An arginine sits one residue from the end of this bacterial transglycosylase sequence, just beyond a helix, with a side chain able to offer both a positive charge and a flat surface. It belongs to the site explored here with a 70-residue helical minibinder. All structures, and all verdicts on whether binding rose, fell or held, came from computation rather than experiment.

Target sequence: MKVTCDGCNKAFDPTNKMLIEHRMQGDLIEVYFNCPICKKKHHVCWHNSETKNLQKLIHKAENAKDGEKVAEYRDKLKTAMDKLNNRT

Starting binder: EEEEEEEERILRFVIILLAYFEDFAEEFGGAAAEIFRKLKEAINEKRSSGEIAEYLIAFIIIYQRFLSAN

Predicted starting complex, target first:
């Protein structure tokens, strides 16, 4: 599937290796990718140790087919992500 | 006891992004909603991490175009 970068207006094929996690100062990680053509940085989101732990709990709950835990942890994760990323 | 780190990393992104971007996908409509629906479908069908990453990156670019236009 081809996607068009809004920086250079050229199409490229996205790959899973393009997603980068960069540990910032403190307990903060930036997720981003760079356009393979023009190298424009595309910020995706912020996450931290709390959101990473909740993601692990969701994964475990899904594997255990525990729908109540999945719903609980997804709600907590949404709240934590909204707080970390200022809901903007 | 080594894990497939790349597949786990993509699943981590998927779970976080579902929690964070779902409201934006509905608000944007059109192409963004379609890509996000395909992302959710790929997850439910347990497609490869490469396919999931393709839909994820496509959604992020559409989202960023919307932010730039507004």
């Amino acid at each position: 599937m081809k996607v068009t970068c809004d920086g250079c207006n050229k199409a490229f094929d996205p790959t899973n290796k393009m997603l980068i996690e960069h540990r910032m100062q403190g307990d903060l990680i930036e997720v981003y990718f760079n356009c393979p053509i023009c190298k424009k940085k595309h910020h995706v989101c912020w996450h931290n140790s709390e959101t990473k732990n909740l993601q692990k709990l969701i994964h475990k709950a899904e594997n255990a087919k525990d729908g109540e835990k999945v719903a609980e942890y997804r709600d907590k994760l949404k709240t934590a992500m909204d707080k970390l990323n200022n809901r903007t | 006891e080594e894990e497939e780190e790349e597949e786990e990393r993509i699943l981590r992104f998927v779970i976080i992004l579902l929690a964070y971007f779902e409201d934006f996908a509905e608000e944007f409509g059109g192409a963004a909603a379609e890509i996000f629906r395909k992302l959710k479908e790929a997850i439910n069908e347990k497609r490869s991490s490469g396919e999931i990453a393709e839909y994820l990156i496509a959604f992020i670019i559409i989202y960023q175009r919307f932010l730039s236009a507004n």

Each design was made from, and compared with, the best design so far. At first that was the starting binder, which could not be placed reliably on the target.

The first design, Q64N, was predicted to bind about as tightly as the start. Asparagine kept the amide but shortened this side chain in the binder's third helix. The complex remained uncertain, and the mutation was dropped.

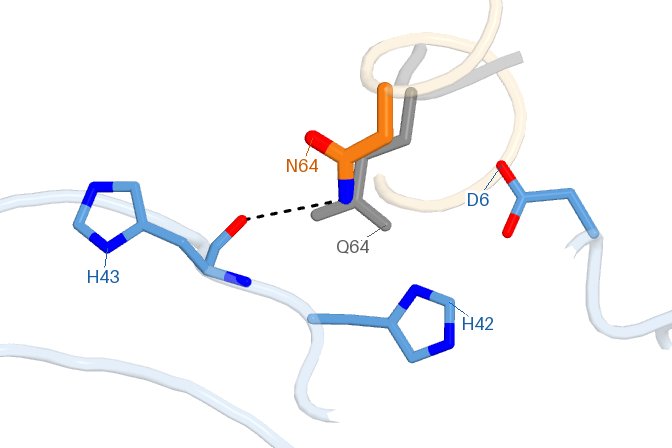
Q64N with target D6, H42 and H43, showing the old side chain in gray, the new in orange and the target's residues in blue. These views use one predicted model apiece and draw its polar contacts as dashes; only those that persist from model to model count as bonds in the text.

When A53L and I57K were introduced together, the prediction was looser binding. They added bulk and a positive charge one turn apart on the third helix. With neither complex dependable, contacts could not explain the loss, and the start stayed in place.

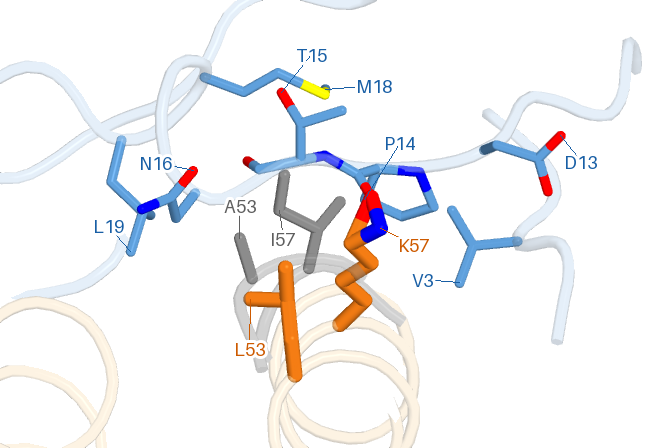
A53L and I57K with target P14, T15, N16, M18 and L19.

With F21L and R65S, the target was expected to be held equally tightly. In this model, binder L21 in the first helix found no lasting partner, and S65 in the third only grazed the target's D6. Neither was kept.

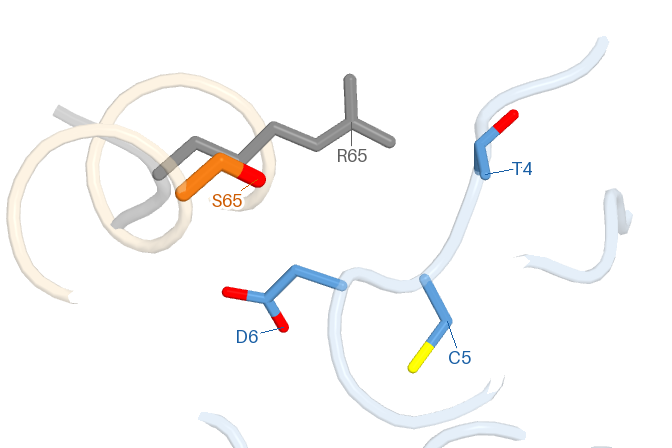
R65S with target T4, C5 and D6.

Modelling F13L suggested better binding. Where the phenylalanine version had no reliable placement, the leucine in the first helix settled against the target's E21 and V31. A smaller, more flexible hydrophobic side chain probably fitted these strand residues more easily than a rigid ring. This became the best design so far.

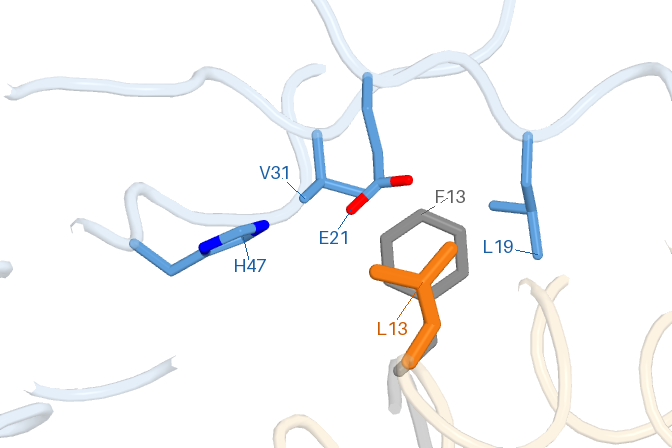
F13L with target L19, E21, V31 and H47.

Given I10Q and S49H, the model expected diminished binding. Binder I10 had rested against the target's N16 and L19, while S49, in the third helix, had hydrogen-bonded to that same asparagine. Afterwards the binder could no longer be positioned with confidence. Lost hydrophobic contact or a crowding histidine could have been responsible, and both mutations were discarded.

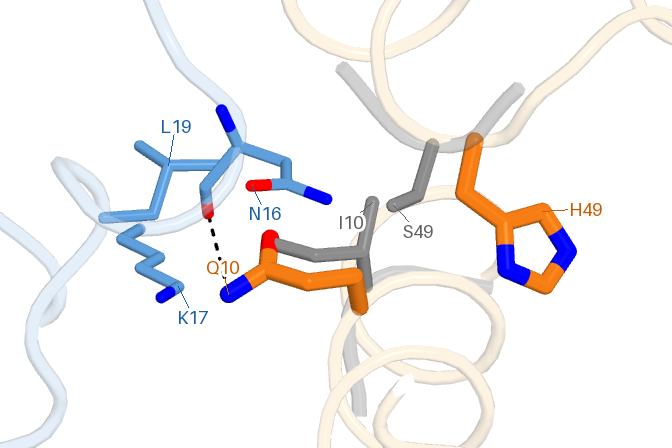
I10Q and S49H with target N16, K17 and L19.

Predicted affinity following A19L turned out unchanged. The alanine in the first helix had touched the target's L77, and leucine reached I58 and R74 as well. There seemed to be room for it, but the extra contact brought no gain, so alanine stayed.

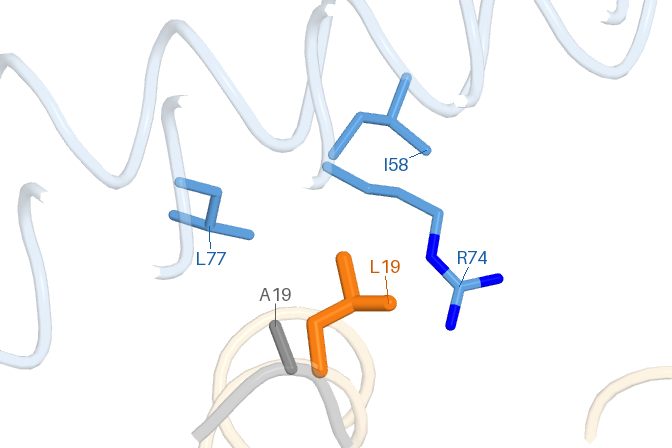
A19L with target I58, R74 and L77.

The variant carrying Y20F and G50Q was computed to bind more tightly, and both were carried forward. Binder F20 kept the tyrosine's contacts with target C45, M81, N85 and R87, the arginine near the chain's end, but lost the hydrogen bonds to R87. In the third helix, G50 had only brushed the target's N16, whereas glutamine hydrogen-bonded to the backbone of P14 and N16 and leaned on T15. Those bonds were a plausible source of the gain, though this pairing could not establish it.

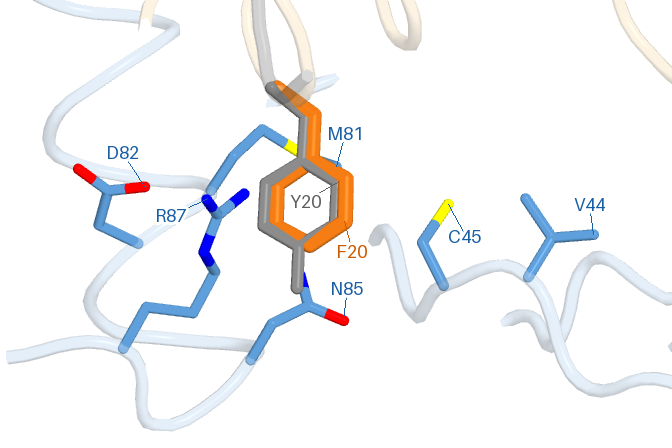
Y20F with target C45, M81, N85 and R87.

Introducing R12T and F20M left predicted binding steady. Threonine in the first helix still met the target's Q55, as arginine had. Methionine retained target M81 and N85 but gave up C45 and R87, and binder I15 and F21 also lost contacts. The thinner interface appeared tolerable, but the pair was not adopted.

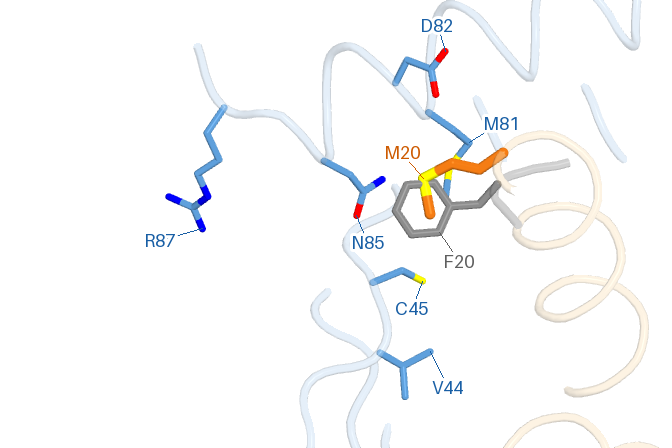
F20M with target C45, M81, N85 and R87.

With I10A and Q50E, the modelled hold on the target was weaker. Alanine lost the target's L19 and scarcely reached N16. Glutamate lost the glutamine's backbone bonds, perhaps because a carboxylate cannot donate hydrogen bonds as an amide can. The salt bridge from binder R9 to target E21 also disappeared. Either mutation could have done the damage, and neither was retained.

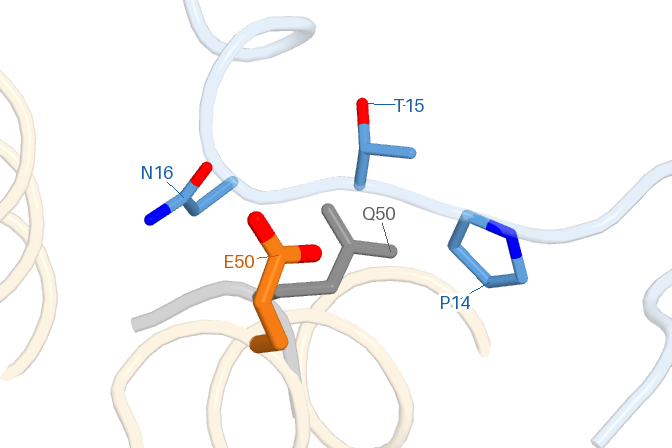
Q50E with target P14, T15 and N16.

The calculation for I43K and Q64H suggested better binding. Binder I43, in the second helix, had lacked a steady partner, but lysine formed a salt bridge with the target's E62. Histidine traded the glutamine's hydrogen bond to target H42 for close packing against it, while preserving the bond to the backbone of H43. Both looked like reasonable contributors, and together they made the new best design so far.

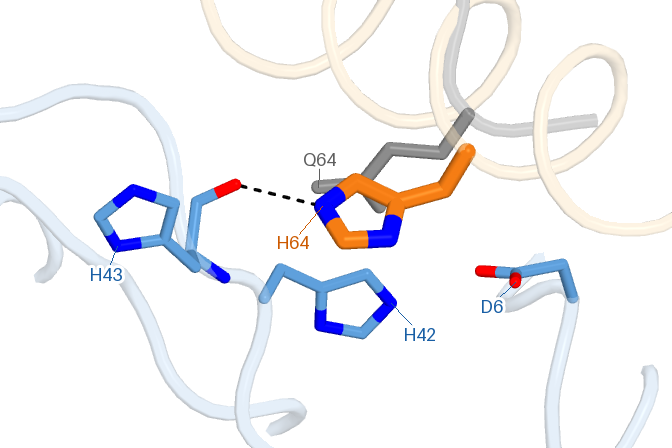
Q64H with target D6, H42 and H43.

Given I57W and Y63Q, the model expected greatly diminished binding. Binder I57 had nestled among target F12, P14, M18, L19 and F33. Tryptophan lost F12 and picked up T15, while nearby binder S49 and Q50 lost their hydrogen bonds, as though the large ring had displaced the helix. Further along, glutamine gave up Y63's hydrogen bond and packing with target R87, merely skimming V44. The pair was dropped.

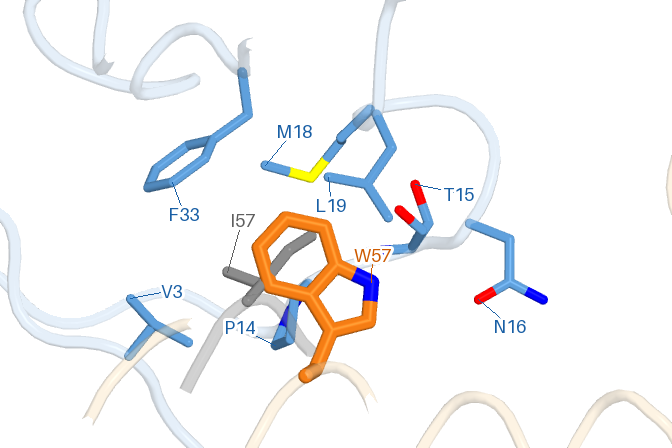
I57W with target P14, T15, M18, L19 and F33.

Computed affinity following E54D and I57S turned out far lower, with no dependable placement left. Binder E54 had lain against target M1 and P14, and aspartate shortened its reach. Serine offered a small polar group to the hydrophobic patch that I57 had filled. That seemed the likelier problem, although it was not tested alone. Both original residues stayed.

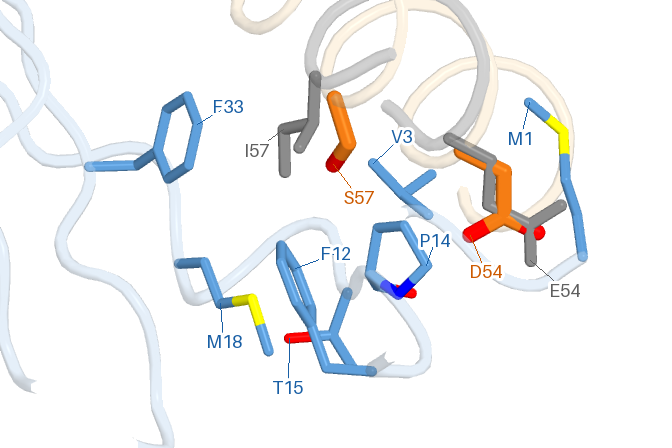
E54D and I57S, overlaid on the earlier design's pose, with target M1, F12, P14, M18 and F33.

The F20Y variant was predicted to bind about as tightly as the best design so far, and was not kept. Tyrosine still lay against target C45, M81 and N85, though not R87. Binder E6 gained a hydrogen bond to target N16, while Y63 lost its bond to R87. The hydroxyl seemed to matter little, pointing toward G50Q as the source of the earlier gain.

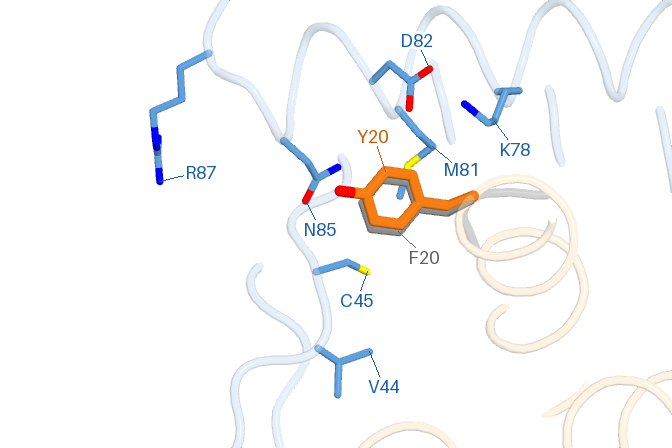
F20Y with target C45, M81, N85 and R87.

When L17F was introduced, modelled binding held steady. Leucine in the first helix had touched target V44 and C45, and phenylalanine kept only V44. Binder F21 regained contact with that valine, while Y63 again lost its bond to target R87. The ring offered no net advantage, so leucine remained.

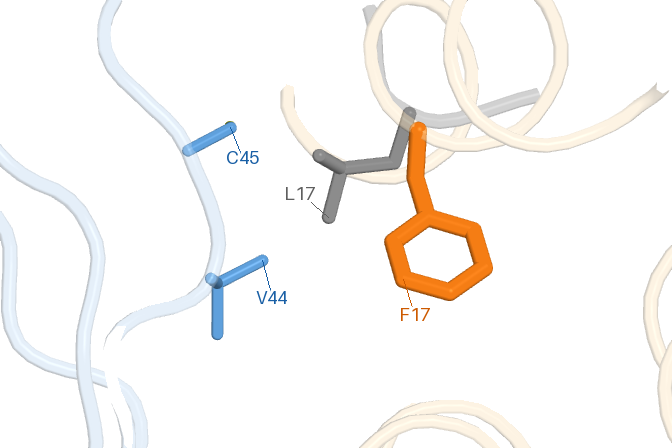
L17F with target V44 and C45.

With E5S and F20Y, the target was expected to be held more tightly, and both were adopted. Tyrosine matched the phenylalanine's contacts. Binder E6 hydrogen-bonded to target N16, L11 met H59, and R12 hydrogen-bonded to H47. Since F20Y alone had been neutral, E5S appeared to make the difference, at least alongside tyrosine. Yet neither residue at this loop position steadily touched the target, so any effect was presumably indirect.

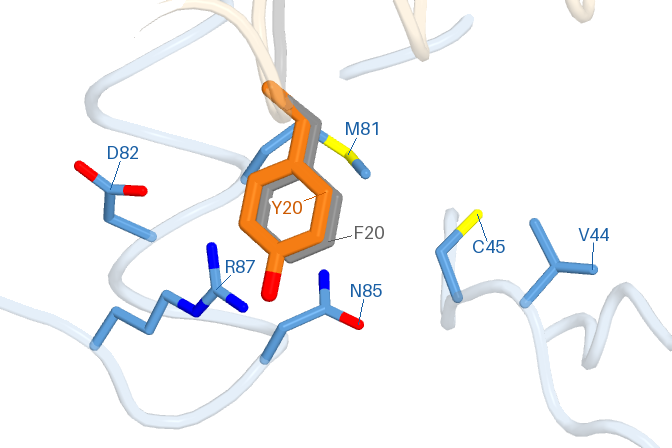
F20Y with target V44, C45, M81, N85 and R87.

Modelling L56I and F66Y suggested better binding, and the pair was carried forward. In the third helix, isoleucine met the target's L19 just as leucine had, and position 66 stayed clear of the target. Binder F21 picked up target V44 and I61 picked up D6, while Q50 lost T15. The helices may have settled differently, but the mutated residues' own contacts did not explain the gain.

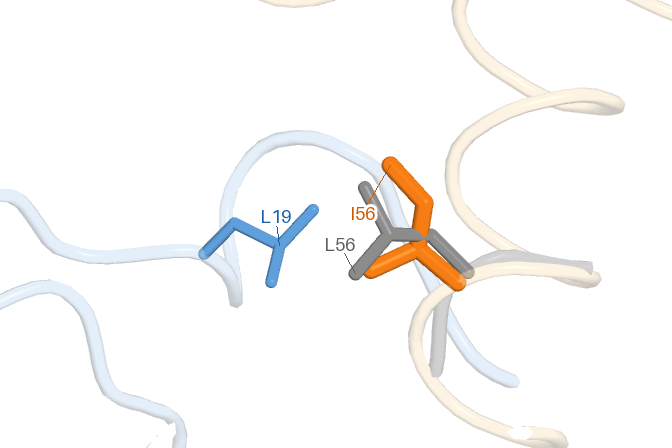
L56I with target L19.

Given I16M and L18I, the model expected diminished binding. In the first helix, methionine kept the isoleucine's contacts with target H47 and M81 but lost Q55. The backbone of binder position 18 no longer hydrogen-bonded to target R74. That arginine also lost its salt bridge with binder E22 and ended up near the like-charged binder K43. This disruption may have caused the decline, and both mutations were set aside.

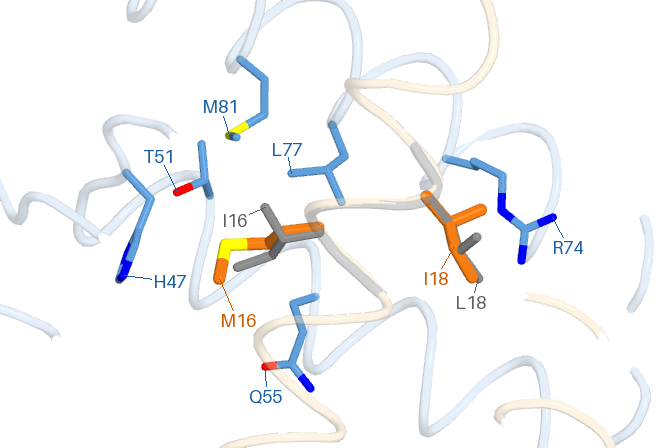
I16M and L18I with target H47, Q55, R74 and M81.

Predicted affinity following A19W and R65N turned out far lower. Tryptophan touched target R74 as well as L77, but binder L11, R12 and L18 all lost interactions, suggesting that the ring was too large where leucine had been tolerated. Asparagine gave up R65's hydrogen bond to the backbone of target T4 and hardly reached D6. The blame could not be divided, and neither was kept.

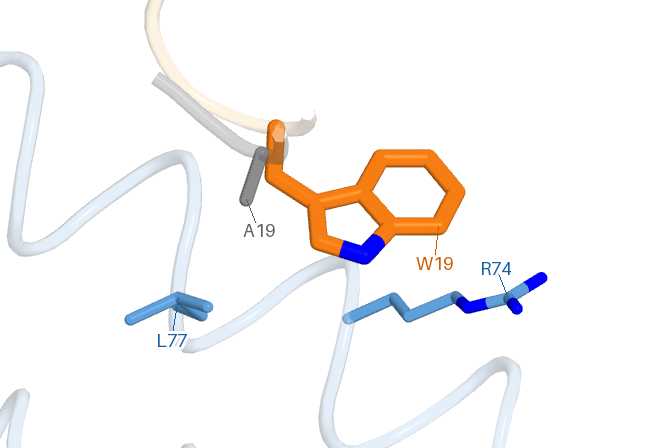
A19W with target R74 and L77.

The variant with L17T and D23Q was computed to bind less tightly and was not adopted. Threonine made only glancing contact with target V44, which leucine had covered. In the same helix, binder D23 had formed salt bridges with target K78 and R87, and neutral glutamine replaced them with a hydrogen bond to D82. Binder I15 also slipped off target I58 and H59. Lost charge pairing and poorer packing were both plausible causes.

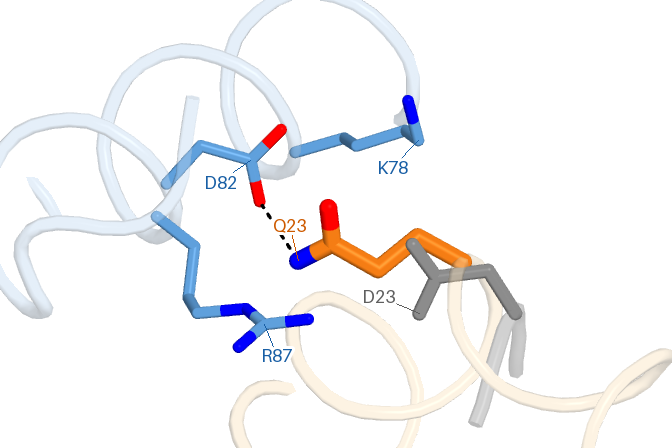
D23Q with target K78, D82 and R87.

The best design overall was therefore the one completed by L56I and F66Y. It also carried E5S, F13L, I43K, G50Q and Q64H, with position 20 back at tyrosine. It had a confidently modelled interface and far better predicted binding than the start.

Final binder: EEEESEEERILRLVIILLAYFEDFAEEFGGAAAEIFRKLKEAKNEKRSSQEIAEYIIAFIIIYHRYLSAN

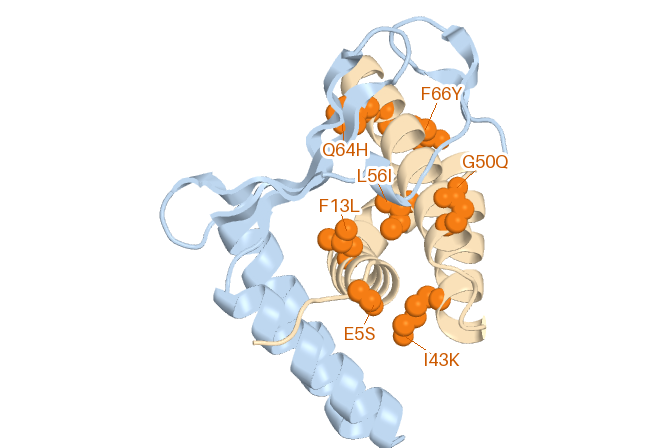
The whole final complex, with the target in pale blue, the binder in pale orange and side chains that differ from the start as orange spheres.

For this target, the predictions favored a hydrophobic core supplied by the binder's first and third helices. The clearest preference was leucine over phenylalanine at binder position 13, against target E21 and V31. Isoleucine suited binder positions 10 and 16, and also 57, 60 and 61 around the target's F33. Binder position 17 accepted leucine or phenylalanine against target V44. Position 20 took either aromatic residue tried, or methionine, against target M81 and N85, while position 19 needed no more than alanine.

Around that core, the models favored matched charges: binder R9 and R12 with target E21, E22 with R74, D23 with K78 and R87, and K43 with E62. They also favored an amide at binder position 50, bonding to the backbone of target P14 and N16, with H64 and R65 reaching the backbone of target H43 and T4.

The predictions argued against tryptophan at binder positions 19 or 57, polar replacements at 10, 17 or 57, an acid at 50, and removing the charge at 23. Each of those was tried alongside another mutation, so they are cautions rather than isolated effects.